Designing an antibody against Desulfobacter sulfite reductase

The target is sulfite reductase from Desulfobacter sp., possibly one domain of it: MPEVEFGGESFTVDEDGFIDSYDNWSDNWVNHVKGVEGIEELTDEHRLVIKILQEYYEKNGIAPMVRVLCKVTGFKLKHIYELFPSGPGKGACKMAGLPKPTGCV

The starting antibody Fv, numbered sequentially along each chain, is: VH: DVQLQESGPGLVKPSQSLSLTCTVTGYSITGPGDWNWIRQFPGNELEWMGYISNNGNTNYNPSLKSRISITRDTSKNQFFLQLNPVTTEDTATYYCARMYGVTKDFDYWGQGTLVTVSA VL: DIKMTQSPSLMSASPGEKVTMTCSASSSIKDVYWYQQKPRSSPKPWIYLTSFLASGVPARFSGSGSGTSYSLTISSMEAEDAATYYCQQASSYPLTFGAGTKLEIK

Folding the sequences together gives this model.
Amino acid sequence: MPEVEFGGESFTVDEDGFIDSYDNWSDNWVNHVKGVEGIEELTDEHRLVIKILQEYYEKNGIAPMVRVLCKVTGFKLKHIYELFPSGPGKGACKMAGLPKPTGCV
Amino acid sequence: DVQLQESGPGLVKPSQSLSLTCTVTGYSITGPGDWNWIRQFPGNELEWMGYISNNGNTNYNPSLKSRISITRDTSKNQFFLQLNPVTTEDTATYYCARMYGVTKDFDYWGQGTLVTVSA
Amino acid sequence: DIKMTQSPSLMSASPGEKVTMTCSASSSIKDVYWYQQKPRSSPKPWIYLTSFLASGVPARFSGSGSGTSYSLTISSMEAEDAATYYCQQASSYPLTFGAGTKLEIK
Repeated sequence: MPEVEFGGESFTVDEDGFIDSYDNWSDNWVNHVKGVEGIEELTDEHRLVIKILQEYYEKNGIAPMVRVLCKVTGFKLKHIYELFPSGPGKGACKMAGLPKPTGCV
Repeated sequence: DVQLQESGPGLVKPSQSLSLTCTVTGYSITGPGDWNWIRQFPGNELEWMGYISNNGNTNYNPSLKSRISITRDTSKNQFFLQLNPVTTEDTATYYCARMYGVTKDFDYWGQGTLVTVSA
Repeated sequence: DIKMTQSPSLMSASPGEKVTMTCSASSSIKDVYWYQQKPRSSPKPWIYLTSFLASGVPARFSGSGSGTSYSLTISSMEAEDAATYYCQQASSYPLTFGAGTKLEIK
């Protein structure tokens, strides 16, 4: 499977660029996805979204549905796309190190 | 749920080494997070001592450099503090804690263990 | 090192009163983090990223600020809010905490 290097770390990714294991997540992974998404600077709103995704996944073993993410963050879906151009699944869940979502986002 | 528990001797003599263990249950220390030691002095001031990351990289408070070592054993899901040598000024309650990397908050804390440094 | 200064060091409030405590940084930081600590207990995450409440924190709590000046506010004091509150910065290593504000119920 494809590999990505960033900051001296190597990450195995699927064909859509999702990290192969949540346990391999690091700051370098965040910065890699930041570059891919074209995000100039991670804001507190970006960090909030990532934290909520990781907390939900750690508790439930799956990514939240977009409706849940919007409810907990208080952000409209449009705003999540402003933060993560590829959206809540391919942008935010990817940066959070979650598996590629199915049936949602 | 994630739980952290400190263990080790409660009394250490000056010039000796302080060694503490943090045992983590409900979460792998190789998963996302940085694994920290924080101490609270008798006057209640908190001091961040350092961490070992989920990848094994360390970051230490410069005030403690040359005296501090943080290590881990991933097979036991434990991480360790060594502080050597100690003085009576190292008397404190020692906590282990997980820090979330993106937000930099300490979201899980152990209960703390009092270490007294006394002749 | 960024020094975090909390004020006041000790304060009292009656039930229902609005409480505000402050935390200032010796140089500009991006965010402040707040922890609540009761006697014989470890600190509990309370507010992160300046203004977001940790899980289980009552809605009467709020946080605000920017640059070097930050605050924690309780809109209506309750007896269970009596505790020591610590602020923390994470913009620069070493991570540093304020000396705490002890809040007592009258």

All structures and outcomes here are model-based predictions, untested by experiment.

1. Is heavy-chain N54L with light-chain Y48E predicted to improve on the starting design? No, it is a large step backward. Heavy-chain Asn54 in CDR-H2 had hydrogen-bonded to the backbone of target Trp25, which leucine's side chain cannot do. Light-chain Tyr48, a framework residue, had rested against target Leu48 and Lys51, and glutamate offers less nonpolar surface. The mutant cannot be placed reliably on the target, so these explanations are tentative.

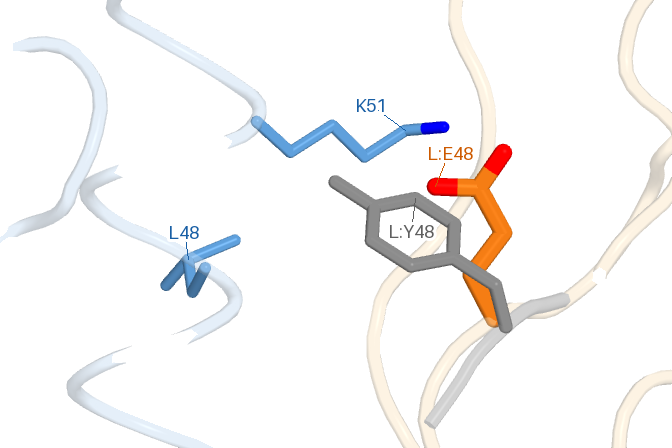
Light-chain Y48E, overlaid on the earlier pose near target Leu48 and Lys51, with the old side chain gray, the new one orange and target residues blue. Only one of the repeated predictions is pictured each time, with dashes for its possible hydrogen bonds; the text goes by what most predictions agree on, which may be fewer bonds.

2. True or false: heavy-chain Y27W/T103I changes predicted binding very little? False; it deteriorates. In CDR-H1, Trp27 touches target Tyr22 and Glu58 but lacks tyrosine's hydrogen bond to Glu58. In CDR-H3, Ile103 lies against target Arg47 and Lys51, as threonine did. Heavy-chain Tyr100 also loses its bond to the target Glu55 backbone, and light-chain Leu49 its contact with target Arg47, so the bulkier residues may unsettle the fit.

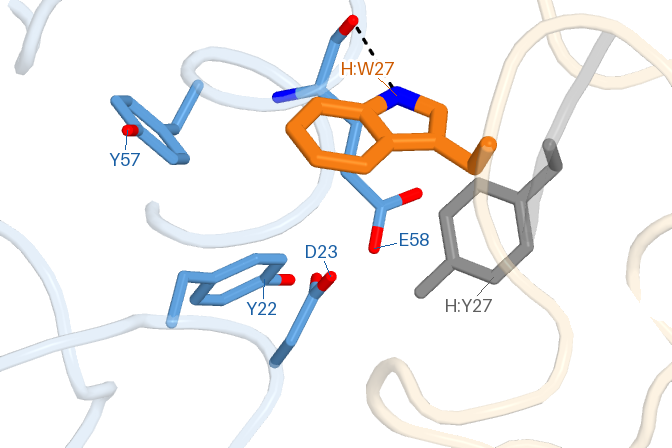
Heavy-chain Y27W beside target Tyr22 and Glu58.

3. Does heavy-chain N55K/D107Y gain or lose predicted affinity? It gains. In CDR-H2, Lys55 replaces a hydrogen bond to target Glu9 with a salt bridge, while touching target Asn24 and bonding to its backbone. In CDR-H3, Asp107 had no lasting contact, whereas Tyr107 leans on target Lys51. Charge pairing and added packing plausibly outweigh two lost hydrogen bonds, from heavy-chain Asn54 and Tyr100. Both changes carry forward.

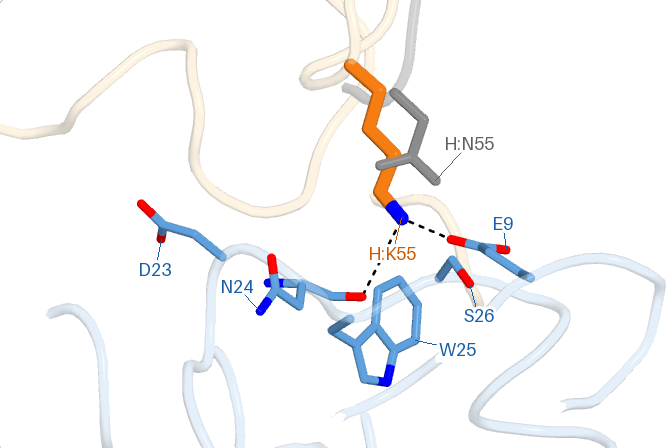
Heavy-chain N55K beside target Glu9 and Asn24.

4. Is heavy-chain K55H/R98N expected to be harmful or helpful? Harmful, apparently. His55 keeps the contacts with target Asn24, but this mostly neutral residue offers target Glu9 a hydrogen bond and packing in place of a salt bridge. In CDR-H3, Asn98 gives up arginine's salt bridge to target Glu58. New hydrogen bonds from heavy-chain Asn54 and Tyr107 seem insufficient to replace two charge pairs.

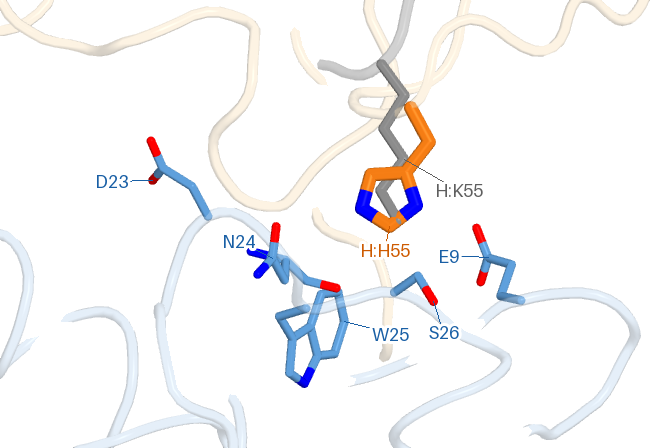
Heavy-chain K55H near target Glu9 and Asn24.

5. Would heavy-chain G31N/V102K with light-chain D31N/L49R be predicted to beat the best design so far? No, it falls far behind, with no dependable pose. Heavy-chain Val102 had nestled among target Trp25, Arg47, Ile50 and Lys51, and light-chain Leu49 against target Asp44 and Arg47. Positive charges at both positions could repel Arg47. Heavy-chain Gly31 had only grazed target Asp23, and light-chain Asp31 sat near the like-charged target Asp44, but no change can be singled out.

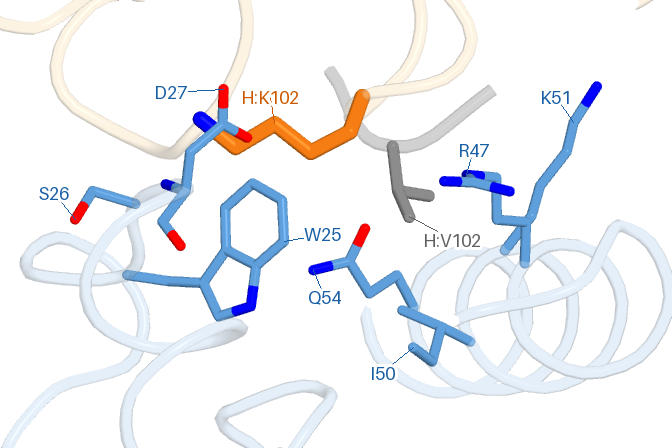
Heavy-chain V102K, overlaid on the earlier pose among target Trp25, Arg47, Ile50 and Lys51.

6. True or false: heavy-chain P32N/V102W leaves modelled binding much the same? False; it deteriorates sharply. Asn32 in CDR-H1 keeps proline's contacts with target Tyr22 and Trp25 and adds a bond to the Tyr22 backbone. Trp102 reaches target Val30 and Leu42 but leaves Lys51. Although heavy-chain Tyr100 gains target Gln54, heavy-chain Thr30, Lys55 and Thr103 each lose an interaction. The large ring may displace its neighbors, or proline's rigidity may be missed.

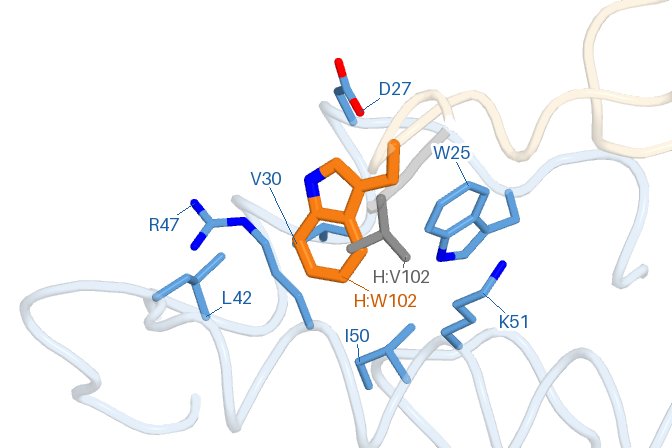
Heavy-chain V102W among target Trp25, Val30, Leu42, Arg47 and Ile50.

7. Does heavy-chain G31S/P32A/Y107Q with light-chain K30G gain or lose computed affinity? It loses. Heavy-chain Ser31 hydrogen-bonds to target Asp23, but neighboring Thr30 stops doing so. Ala32 still touches target Tyr22 and Trp25, and Gln107 trades packing on target Lys51 for a bond to Glu55. Light-chain Gly30 removes a positive charge near target Arg47. These contacts do not clearly explain the decline, though altered loop flexibility might contribute.

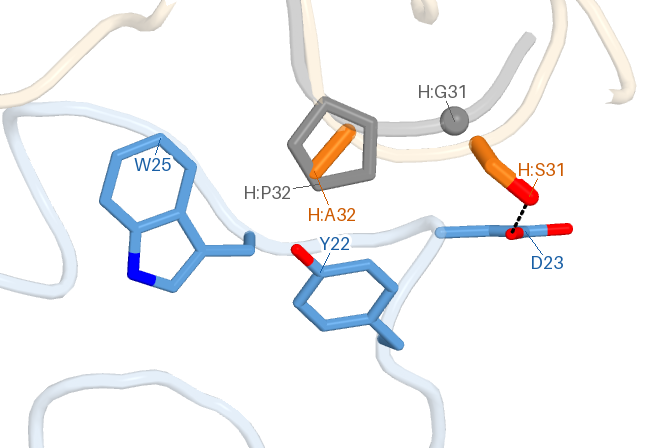
Heavy-chain G31S/P32A beside target Tyr22, Asp23 and Trp25.

8. Should heavy-chain K55T/V102W harm or help, according to the predictions? It harms greatly. The short Thr55 loses lysine's hold on target Glu9 and Asn24. Trp102 again reaches target Val30 and Leu42 and now bonds to Asp27, but gives up Ile50 and Lys51. Both mutants with Trp102 fare very poorly, suggesting that a compact residue fits better, although each carries a second change.

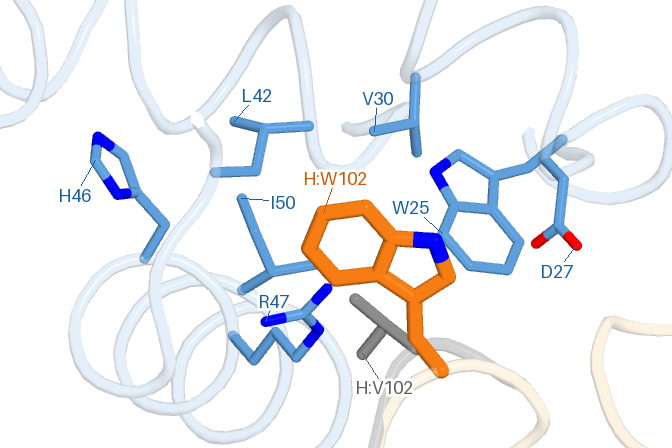
Heavy-chain V102W near target Trp25, Asp27, Val30 and Leu42.

9. Is heavy-chain T103Q/D105Y a predicted improvement on the best design so far? No, it is a major setback. Gln103 still touches target Lys51 and swaps packing on Arg47 for a bond to its backbone. Tyr105, also in CDR-H3, finds no lasting partner where aspartate formed a salt bridge with Lys51. Heavy-chain Tyr100 loses Lys51 too, so a looser grip on this target lysine is a likely cause.

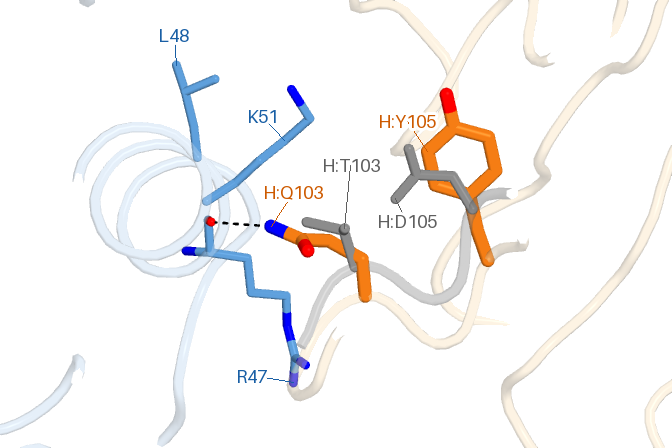
Heavy-chain T103Q/D105Y beside target Arg47 and Lys51.

10. True or false: heavy-chain D105E/Y108Q makes little difference to expected binding? True. Glu105 is longer than aspartate but preserves the salt bridge to target Lys51, suggesting that charge matters more here than exact length. Gln108, at the end of CDR-H3, loses only tyrosine's faint contact with target Glu55. Neither change is kept.

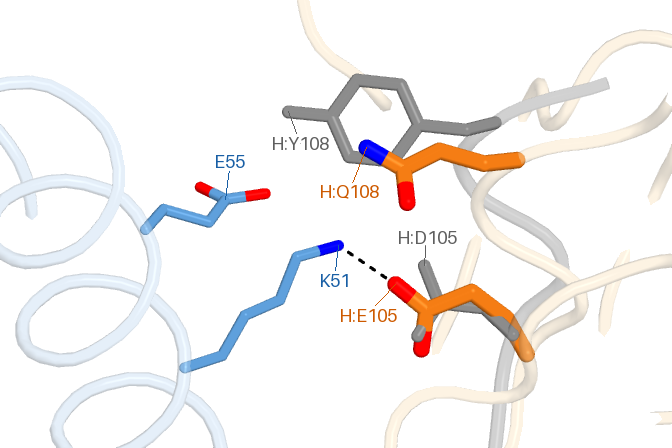
Heavy-chain D105E/Y108Q near target Lys51 and Glu55.

11. Does predicted affinity rise or fall with heavy-chain G101L/K104S/Y107D and light-chain D31N? It falls. In CDR-H3, Leu101 settles against target Trp25, which glycine only brushed. Light-chain Asn31 replaces a like-charge encounter with target Asp44 by a hydrogen bond. However, heavy-chain Ser104 loses the salt bridge to target Asp27, and Asp107 exchanges packing on target Lys51 for a negative charge near Glu55. These electrostatic costs may mask the gains.

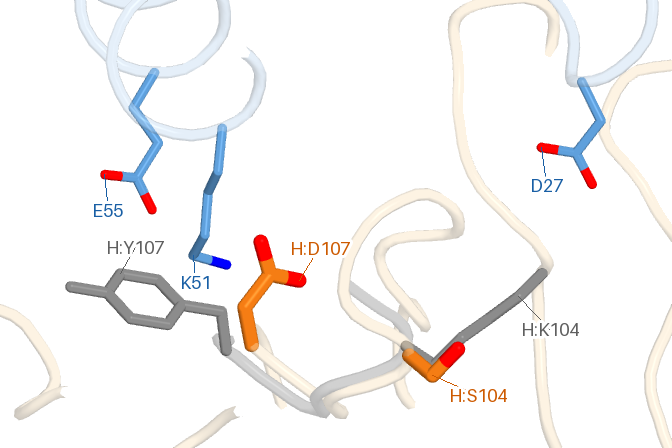
Heavy-chain K104S/Y107D near target Asp27, Lys51 and Glu55.

12. Is heavy-chain Y100F/Y107F modelled as harmful or helpful? Neither, apparently. Each change removes a hydroxyl from CDR-H3. Phe100 loses the hydrogen bond to target Glu58 but lies against Glu55 as well as Lys51. Phe107 only skims those last two target residues, where tyrosine packed on Lys51. Neither hydroxyl seems essential, though opposing effects could cancel, and the best design so far stands.

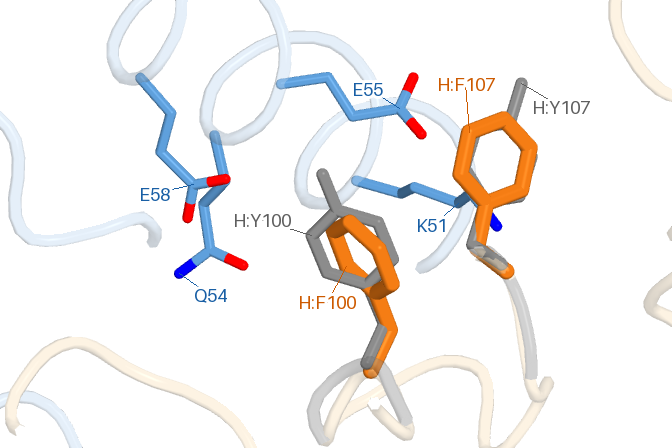
Heavy-chain Y100F/Y107F along target Lys51, Glu55 and Glu58.

13. Would heavy-chain Y100F/G101L be predicted to surpass the best design so far? Yes, it is an improvement. Phe100 gives up the hydrogen bond to target Glu58 and spreads across Lys51, Glu55 and Glu58, whose side chains have nonpolar stems. Leu101 again covers target Trp25. This added packing probably outweighs the lost bond from heavy-chain Lys55 to the target Asn24 backbone. Each change has appeared before with other partners and without a gain, so context seems to matter. Both carry forward.

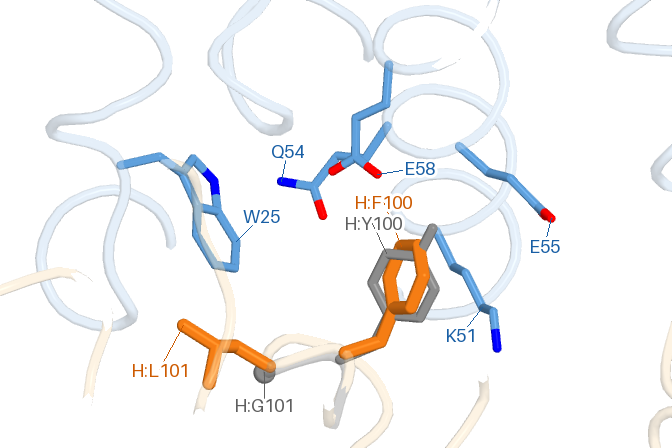
Heavy-chain Y100F/G101L beside target Trp25, Lys51, Glu55 and Glu58.

14. True or false: heavy-chain K104S/Y107A with light-chain D31Y/A90S barely alters computed binding? False; it improves. In CDR-L1, Tyr31 rests against target Asp44, probably relieving repulsion between two aspartates. Heavy-chain Lys104 no longer has a steady partner, so serine likely costs little, and light-chain position 90 has none before or after. Heavy-chain Ala107 surrenders most of tyrosine's contact with target Lys51 and Glu55. Meanwhile, heavy-chain Phe100 gains target Gln54 and the Val102 backbone bonds to target Arg47, suggesting that CDR-H3 settles better. All four changes carry forward, sharing the credit.

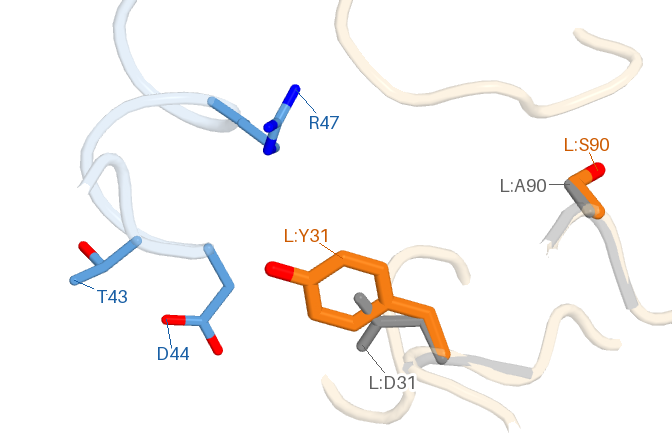
Light-chain D31Y/A90S with target Thr43, Asp44 and Arg47.

15. Does heavy-chain F100I/A107F gain or lose predicted affinity? It loses a great deal. Ile100 merely grazes target Gln54, where phenylalanine covered Lys51, Gln54 and Glu55. Phe107 makes no lasting contact in return, and light-chain Phe52 loses target Glu45. A branched side chain probably cannot replace a flat ring along this helix. Neither change is kept.

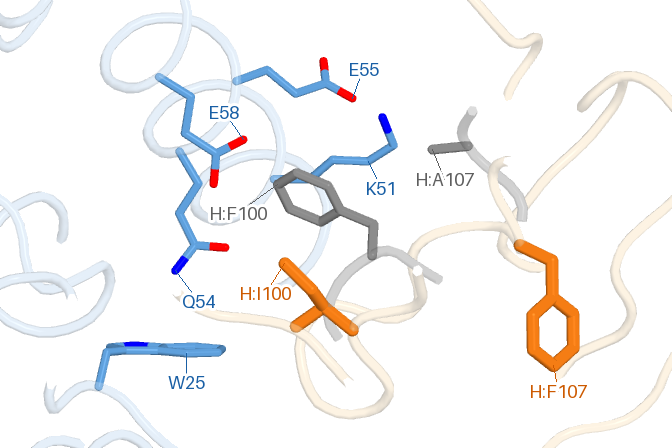
Heavy-chain F100I/A107F near target Lys51, Gln54 and Glu55.

The best design overall is mutant 14, predicted to bind far better than the start. It carries heavy-chain N55K/Y100F/G101L/K104S/D107A and light-chain D31Y/A90S: VH: DVQLQESGPGLVKPSQSLSLTCTVTGYSITGPGDWNWIRQFPGNELEWMGYISNKGNTNYNPSLKSRISITRDTSKNQFFLQLNPVTTEDTATYYCARMFLVTSDFAYWGQGTLVTVSA VL: DIKMTQSPSLMSASPGEKVTMTCSASSSIKYVYWYQQKPRSSPKPWIYLTSFLASGVPARFSGSGSGTSYSLTISSMEAEDAATYYCQQSSSYPLTFGAGTKLEIK

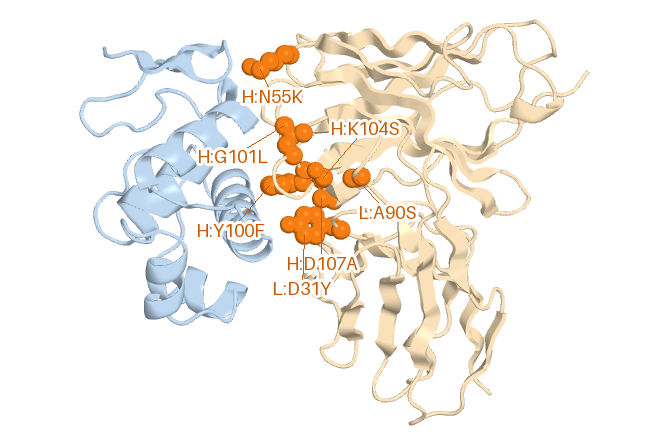
The final complex, with the target pale blue, the binder pale orange and side chains that differ from the start as orange spheres.

What does this target want? The predictions favor nonpolar cover over target Trp25 and the helix from Asp44 to Glu58. On the heavy chain, that means an aromatic ring at 100, leucine at 101, compact valine and threonine at 102 and 103, and proline at 32. On the light chain, Tyr31, Tyr48, Leu49 and Phe52 cover the helix from target Asp44 to Lys51.

They also favor matched charges on the heavy chain: Lys55 for target Glu9, Arg98 for target Glu58, and aspartate or glutamate at 105 for target Lys51. Heavy-chain Tyr27 adds a hydrogen bond to target Glu58, while position 107 can be small.

The predictions discourage breaking those three salt bridges, putting bulk or positive charge at heavy-chain 102, removing the ring at heavy-chain 100, and placing acids near target Asp44 or Glu55. Because every mutant combines changes, each of these preferences remains an inference.